# Reshaping a minibinder around a target methionine

A methionine on a strand of the target, a PsbP C-terminal domain-containing protein from Xanthomonadales, sits among the nonpolar loop side chains of a 77-residue minibinder. Every structure and outcome described here comes from computation, and none from measurement.

Target sequence: MKWLPLLLLLATAGAHAQSGSDFTLNDGKIRFSVPDGWSAIMEKSDGNPQAIIFQVPDPATAGTDDTASVTVKSRQLKSPADFADATQNEMLLSKAQTGYEAALDGSTAGVHHYFVMRGKTRYDIRDRFTLMGNIAVQVRCQRPLLDATTRDWTAKFNGGCDSVAASLK

Starting binder: NRRLSEFGNQPHPQLDEEDRNALIAGVLRRAGSLEALLRWSADQVRDAMAENGVVLRMPQEQLERTAEKFKAYVALL

Predicted structure:
Amino acid sequence: MKWLPLLLLLATAGAHAQSGSDFTLNDGKIRFSVPDGWSAIMEKSDGNPQAIIFQVPDPATAGTDDTASVTVKSRQLKSPADFADATQNEMLLSKAQTGYEAALDGSTAGVHHYFVMRGKTRYDIRDRFTLMGNIAVQVRCQRPLLDATTRDWTAKFNGGCDSVAASLK
Amino acid sequence: NRRLSEFGNQPHPQLDEEDRNALIAGVLRRAGSLEALLRWSADQVRDAMAENGVVLRMPQEQLERTAEKFKAYVALL
């Protein structure tokens, strides 16, 4: 009789490999997860607002300076009543970007969908705004529109963005 | 090329204007001058930005591009 090592079962039960990574903002008051393979490349982790920028692998960007990215930004408000003005200010700043064009699909409540030009490349941008107590959270999902961009990758990117927003706690 | 159009297609911090100005001032204070900043390595830019609350964690090739765009942006102000 061969011994089936109980240690293998304990090792697999104790090693919970996460498919995503957990992050915090706003001095630990905001928590969220990102899909596996996204990399935190830049963060402002002090003051107000705070932010983390994730680079998202995009095969269509090979050989270019373009990149897909997702930014999660938190802003501590004095009260929840300030959320509408904070959101409006972010939307005004978005509209001031070069080549701004609102997407024709409009938006769902709390989502601003638009295009901008960055260098020679058009970007599809979706800003989702969420109020969590008195903290305004923006999830900004940015992807270049390139000839090699596929529908399958786009669906995966958008699903990843939805999962980040859904993970906010 | 250090033109603004090249800066626009790289990821960059979404800082409020006051936070961006404070970052630039802090980095310039550490460098001592714009001329000194322009001679810095990408690692020196990263370290100075980190002291001023902006942490960069990208691979070296991307870090070099990001640092050069930051220097170009500061030089145009």
């Amino acid at each position: 009789m061969k011994w089936l090592p109980l240690l293998l079962l304990l090792a697999t039960a104790g090693a919970h490999a996460q498919s995503g990574s957990d992050f915090t903002l706003n001095d630990g008051k905001i928590r969220f997860s990102v899909p596996d393979g996204w990399s935190a490349i830049m963060e402002k982790s002090d003051g107000n607002p705070q932010a983390i920028i994730f680079q998202v692998p995009d095969p269509a960007t090979a050989g270019t300076d373009d990149t897909a990215s997702v930014t999660v930004k938190s802003r501590q408000l004095k009260s929840p009543a300030d959320f509408a003005d904070a959101t409006q200010n972010e939307m005004l700043l978005s509209k001031a970007q070069t080549g701004y064009e609102a997407a024709l699909d409009g938006s769902t409540a709390g989502v601003h969908h638009y295009f901008v030009m960055r260098g020679k490349t058009r970007y599809d941008i979706r800003d989702r705004f969420t109020l969590m107590g008195n903290i305004a959270v923006q999830v900004r999902c940015q992807r270049p529109l390139l000839d090699a961009t596929t529908r399958d990758w786009t669906a995966k990117f958008n699903g990843g963005c939805d999962s980040v927003a859904a993970s906010l706690k | 090329n250090r033109r603004l159009s090249e800066f626009g297609n790289q990821p960059h911090p979404q800082l409020d204007e006051e936070d961006r100005n404070a970052l630039i001032a802090g980095v310039l204070r550490r460098a001592g001058s714009l001329e000194a900043l322009l001679r810095w390595s990408a690692d020196q830019v990263r370290d100075a930005m980190a002291e001023n609350g902006v942490v960069l964690r990208m691979p070296q090739e991307q870090l070099e591009r990001t640092a050069e765009k930051f220097k170009a942006y500061v030089a145009l102000l």

That methionine, M42, meets binder P13, V54 and L56. On either side of it, target I41 and E43 form backbone hydrogen bonds with binder R57 and V55, respectively. Each round compares one mutation with the working design, the best sequence so far.

## Round 1: R57W

Mutation R57W lowers predicted affinity and is discarded. In this binder loop, tryptophan keeps the backbone bond to target I41 and adds packing against A40, but gives up arginine's salt bridge to E43. Binder Q14 also loses its hydrogen bond to target R140. The extra packing apparently fails to repay these polar losses.

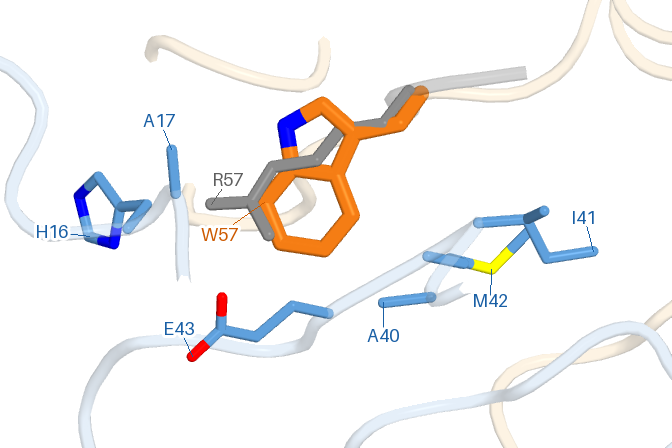
R57W beside target A40, I41, M42 and E43, with the old side chain gray, the new one orange and target residues blue. Each close-up shows one of several predicted models, with close polar atoms joined by dashes; the discussion ignores those that don't recur across predictions.

## Round 2: Q44E

The sequence containing Q44E is predicted to bind about as tightly as the working design. Neither side chain makes steady contact with the target from binder helix 4, which probably explains why the added charge matters little. Q44 stays.

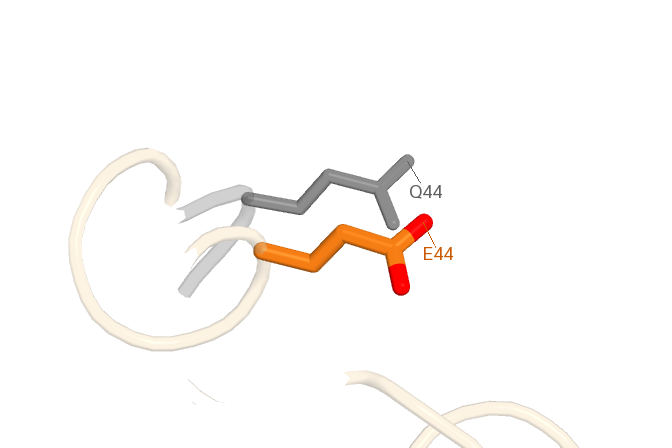
Q44E, with no target residue near enough to draw.

## Round 3: Q10L

With Q10L in place, the binder is expected to bind much as before. The loop glutamine donates a hydrogen bond to the backbone of target D65, whereas leucine finds no lasting partner. That bond seems dispensable, but the mutation is not adopted.

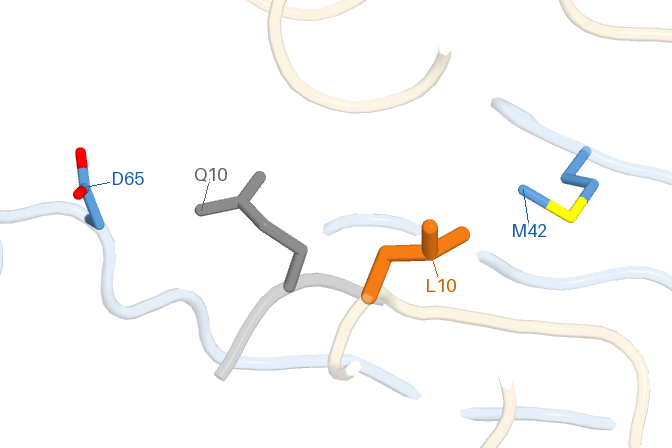
Q10L with target M42 and D65.

## Round 4: R65D

Predicted affinity goes down with R65D, so arginine remains. Binder R65, in helix 5, forms a salt bridge with target D65, which happens to share its number. Aspartate loses that contact, and its negative charge may also repel the former partner.

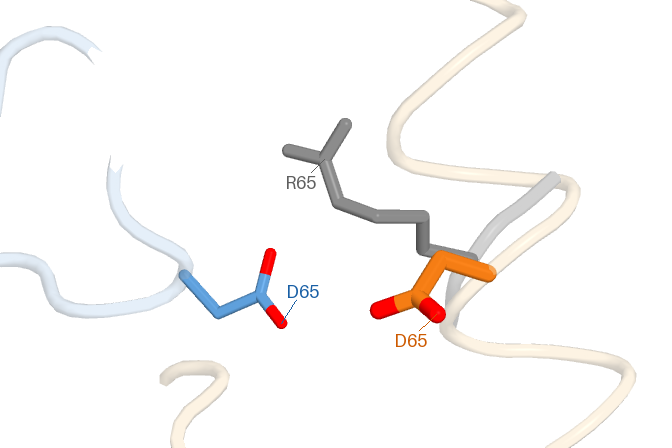
Binder R65D with target D65.

## Round 5: L56Y

The sequence containing L56Y is predicted to bind far more loosely and is dropped. Both loop residues rest against target M42, but with tyrosine the binder shifts: its P11 leaves target I41 and T67, and its P13 leaves M42. The larger ring probably cannot fit without displacing these other contacts.

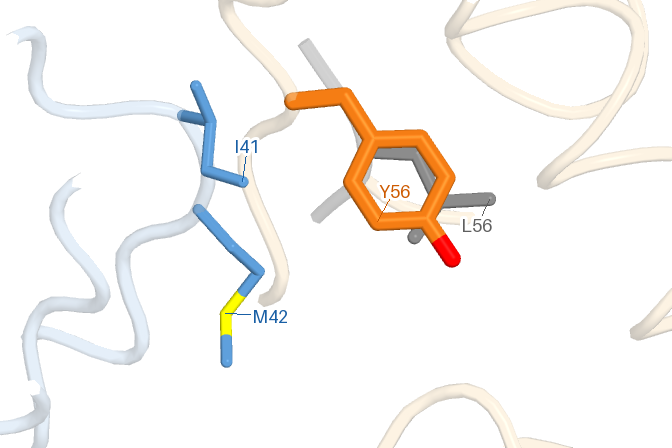
L56Y beside target I41 and M42.

## Round 6: L15T

Carrying L15T, the binder is expected to bind far less readily, so L15 stays. This loop leucine lies against target K44, whose long hydrocarbon stem suits nonpolar packing. The shorter threonine makes no stable contact. The binder moves, separating its P11, D16 and R65 from target T67, P49 and D65, respectively, which suggests that leucine helps hold the wider interface in position.

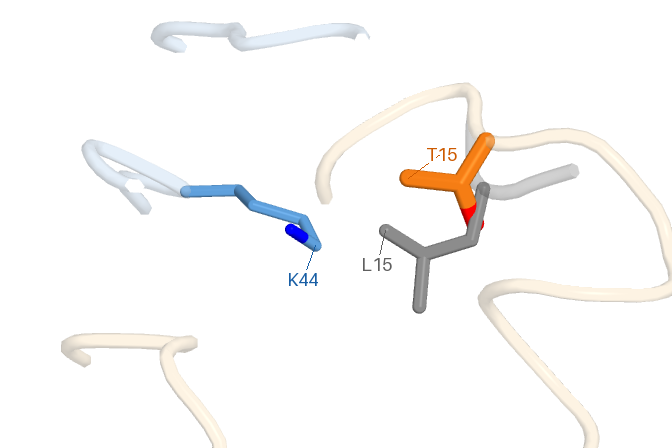
L15T with target K44.

## Round 7: Q62F

Mutation Q62F leaves predicted affinity roughly flat and is not kept. In binder helix 5, glutamine's hydrogen bond to target Q55 gives way to a ring pressed against I41 and Q55. The polar loss and nonpolar gain appear to cancel.

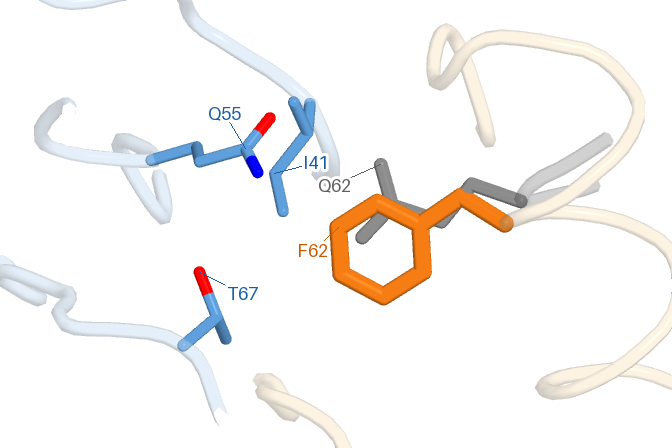
Q62F with target I41, Q55 and T67.

## Round 8: Q62L

The sequence containing Q62L is predicted to bind more tightly and becomes the working design. Leucine also forfeits the hydrogen bond, and only grazes target I41, Q55 and T67. Elsewhere, binder D16 is no longer close to the like-charged target E90, and binder R57 stops packing against target E43.

Leucine may suit this partly nonpolar patch better than polar glutamine or bulky phenylalanine, and reduced repulsion may help, but such light contacts do not settle the cause.

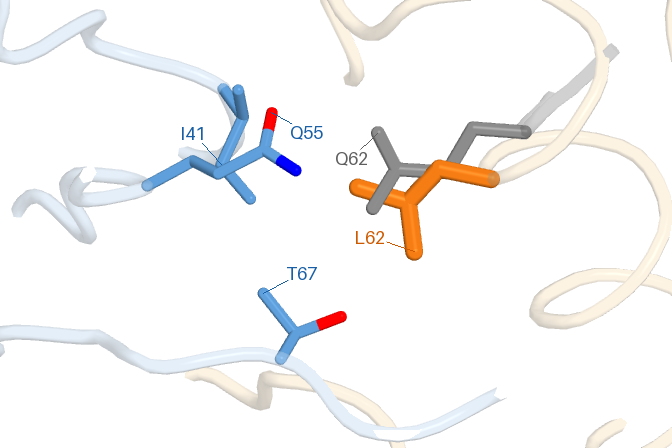
Q62L with target I41, Q55 and T67.

## Round 9: R3V

With R3V added, the binder is expected to bind about as readily as before. Arginine in binder helix 1 has no steady target partner, and valine merely brushes target L93, apparently too lightly to matter. R3 is retained.

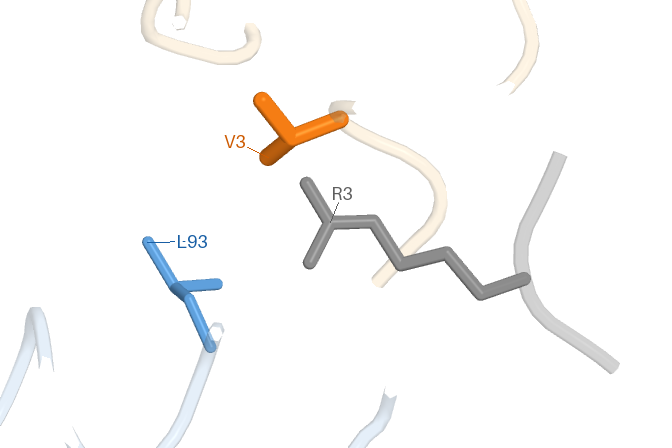
R3V near target L93, with the old binder overlaid on the new pose.

## Round 10: R65N

Mutation R65N brings predicted affinity down and is set aside. In the working design, this helix 5 arginine now packs against target D65, which asparagine scarcely reaches. Binder N9 gains a hydrogen bond to target D66, while binder P11 loses contact with target S69. Together with R65D, this suggests that length and positive charge both help here.

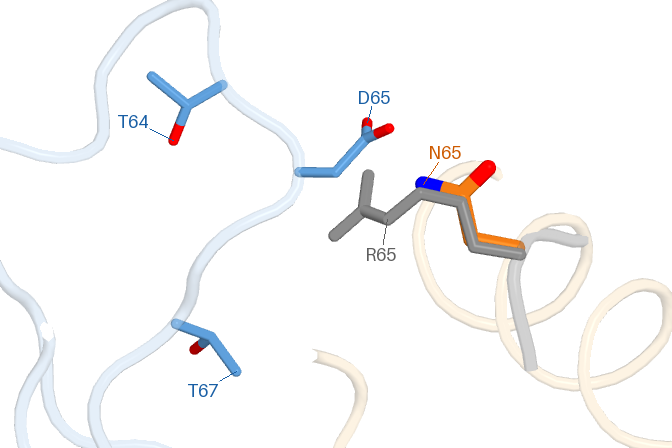
Binder R65N with target T64, D65 and T67.

## Round 11: H12W

The sequence containing H12W is predicted to bind more tightly, and the mutation joins Q62L in the working design. The loop histidine only skims target M42, I53 and T71, and tryptophan has no consistent target contact, so local contacts do not explain the gain.

The binder does reposition. Its S5 now meets target T98 and hydrogen-bonds to the backbone of G119, and its E6 also rests on G119. Binder N9 leaves target R118, and binder P11 leaves target I41 and T67. The benefit may come indirectly, through these new helix 1 contacts.

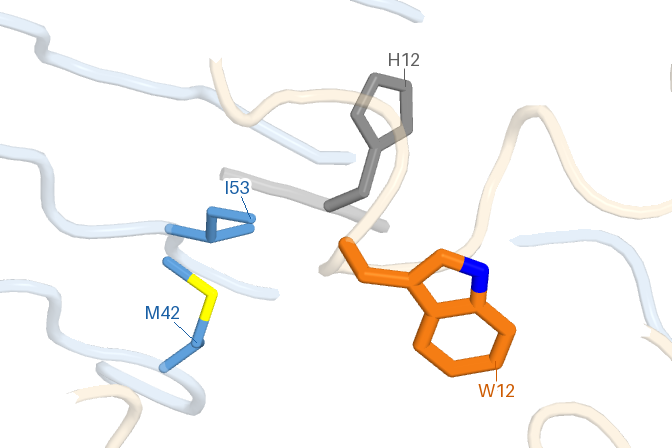
H12W with target M42 and I53.

## Round 12: V55Y

With V55Y, the binder is expected to bind less readily, so valine stays. Tyrosine preserves the loop's backbone bond to target E43 and adds packing there, but the binder shifts. Its R3, E6 and N9 pick up target L93, Q97 and D66, respectively, while the helix 1 contacts with target T98 and G119 disappear. This seems a poor exchange.

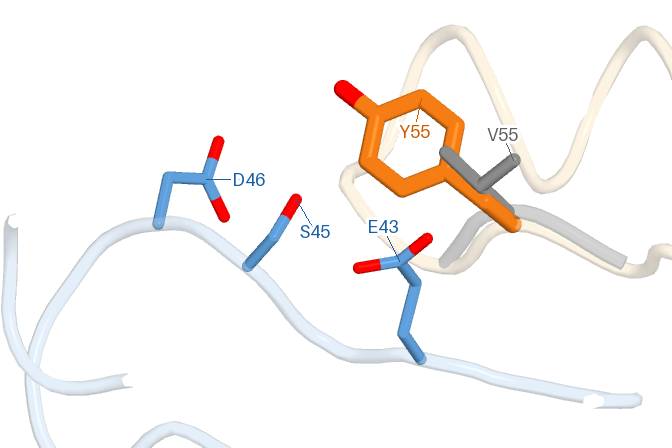
V55Y with target E43, S45 and D46.

## Round 13: P11I

Predicted affinity falls with P11I, which is discarded. Both residues contact target M42, yet the binder settles differently. Its N9, Q10 and P13 gain contacts with target R118, S69 and K73, but its hold on T98 and G119 is lost. Proline's ring restricts the backbone and may maintain a loop shape that isoleucine does not.

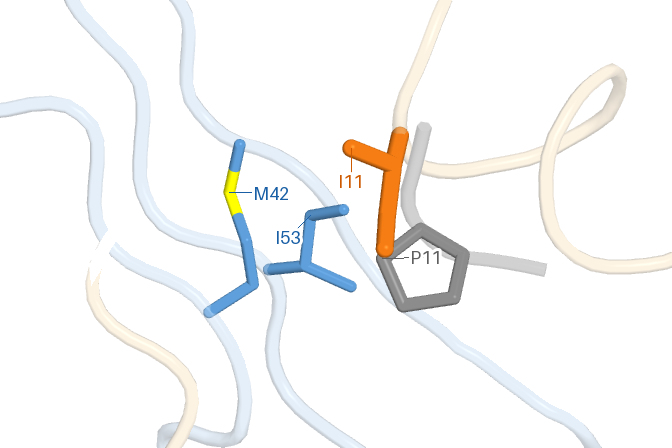
P11I with target M42 and I53.

## Round 14: R57F

The sequence containing R57F is predicted to bind more loosely and is not carried forward. Phenylalanine lies along target A40 through E43 and keeps the loop's backbone bond, but cannot form the E43 salt bridge. The binder also trades target T98 and G119 for L93, Q97 and D66. Either change could contribute.

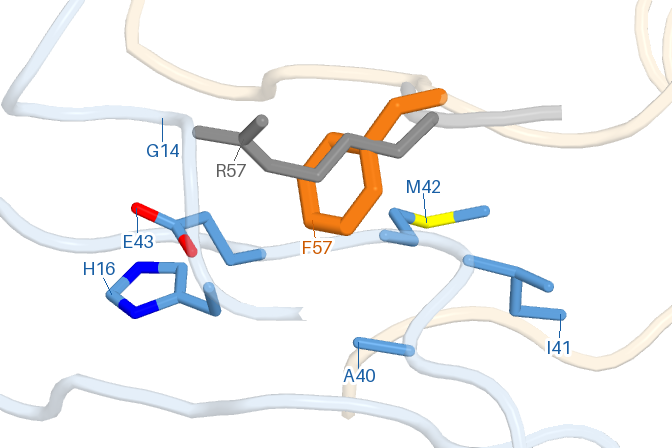
R57F beside target A40, I41, M42 and E43.

## Round 15: V54L

Carrying V54L, the binder is expected to bind less readily, so V54 remains. The loop valine sits against target M42, whereas leucine, though larger, only grazes M42, E43 and K44. Contacts with target T98 and G119 again give way to L93, Q97 and D66. Valine's compact shape probably fits better.

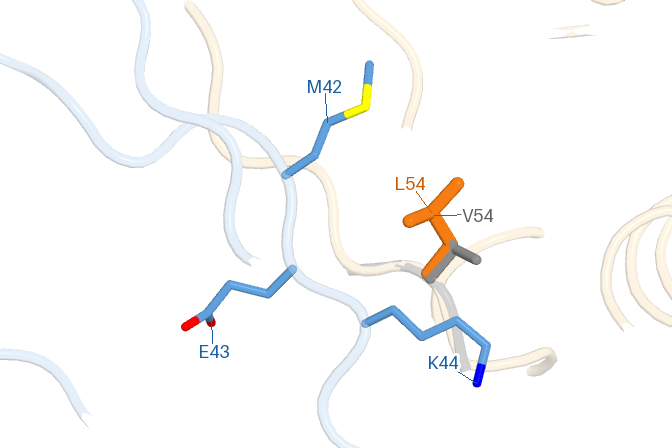
V54L with target M42, E43 and K44.

## Round 16: R57W

Mutation R57W, now made alongside H12W and Q62L, leaves predicted affinity about level and is not adopted. Tryptophan again loses the salt bridge while keeping the backbone bond and packing against target A40, I41 and E43. This time it also reaches target A15, which may compensate. Compared with round 1, this shows that a mutation's effect can depend on the surrounding sequence.

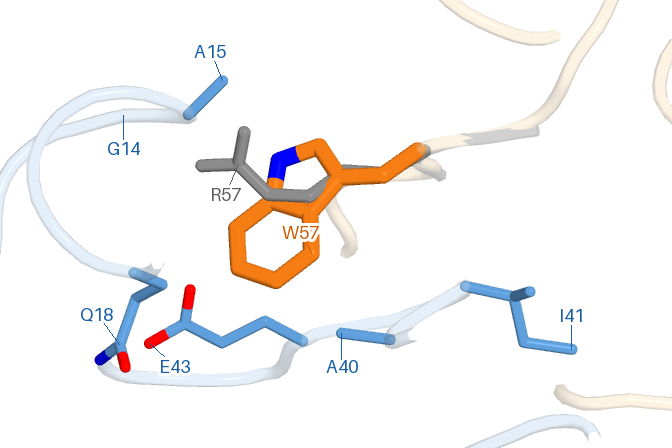
R57W with target A15, A40, I41 and E43.

## What the target wants from a binder

The best design carries H12W and Q62L. Its modelled interface is confident, and its predicted binding is far better than that of the starting binder.

Final binder: NRRLSEFGNQPWPQLDEEDRNALIAGVLRRAGSLEALLRWSADQVRDAMAENGVVLRMPQELLERTAEKFKAYVALL

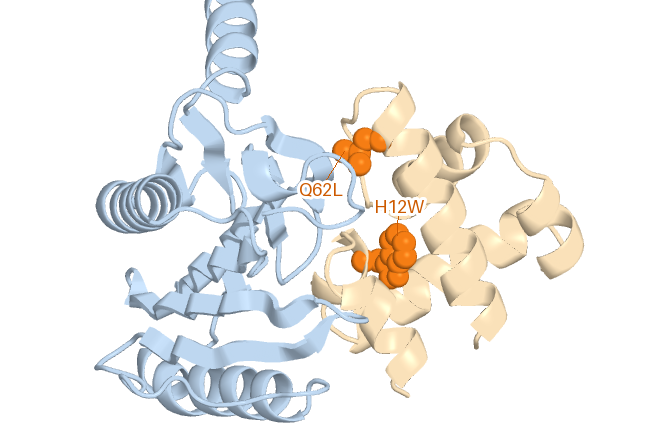
The final complex, with the target pale blue, the binder pale orange and the H12W and Q62L side chains as orange spheres.

The predictions favor nonpolar side chains of modest size around target M42, supplied by binder P11, V54 and L56, with binder M58 against target I41 and binder L15 against target K44. Binder V55 and R57 secure the target strand through backbone hydrogen bonds.

Polar partners surround this core. Binder R57 pairs with target E43, binder D16 with target K73 and R75, and binder Q14 with target R140. Arginine is preferred to aspartate or asparagine at binder position 65, although binder K69 supplies the final salt bridge to target D65. Leucine at binder position 62 and tryptophan at 12 are favored despite little direct contact, the latter perhaps by bringing helix 1 against target T98 and G119.

The predictions discourage enlarging binder positions 54 to 56, shortening L15 to threonine, or replacing P11 with isoleucine. An aromatic residue at binder position 57 at best breaks even, so extra packing should be weighed against the contacts it costs.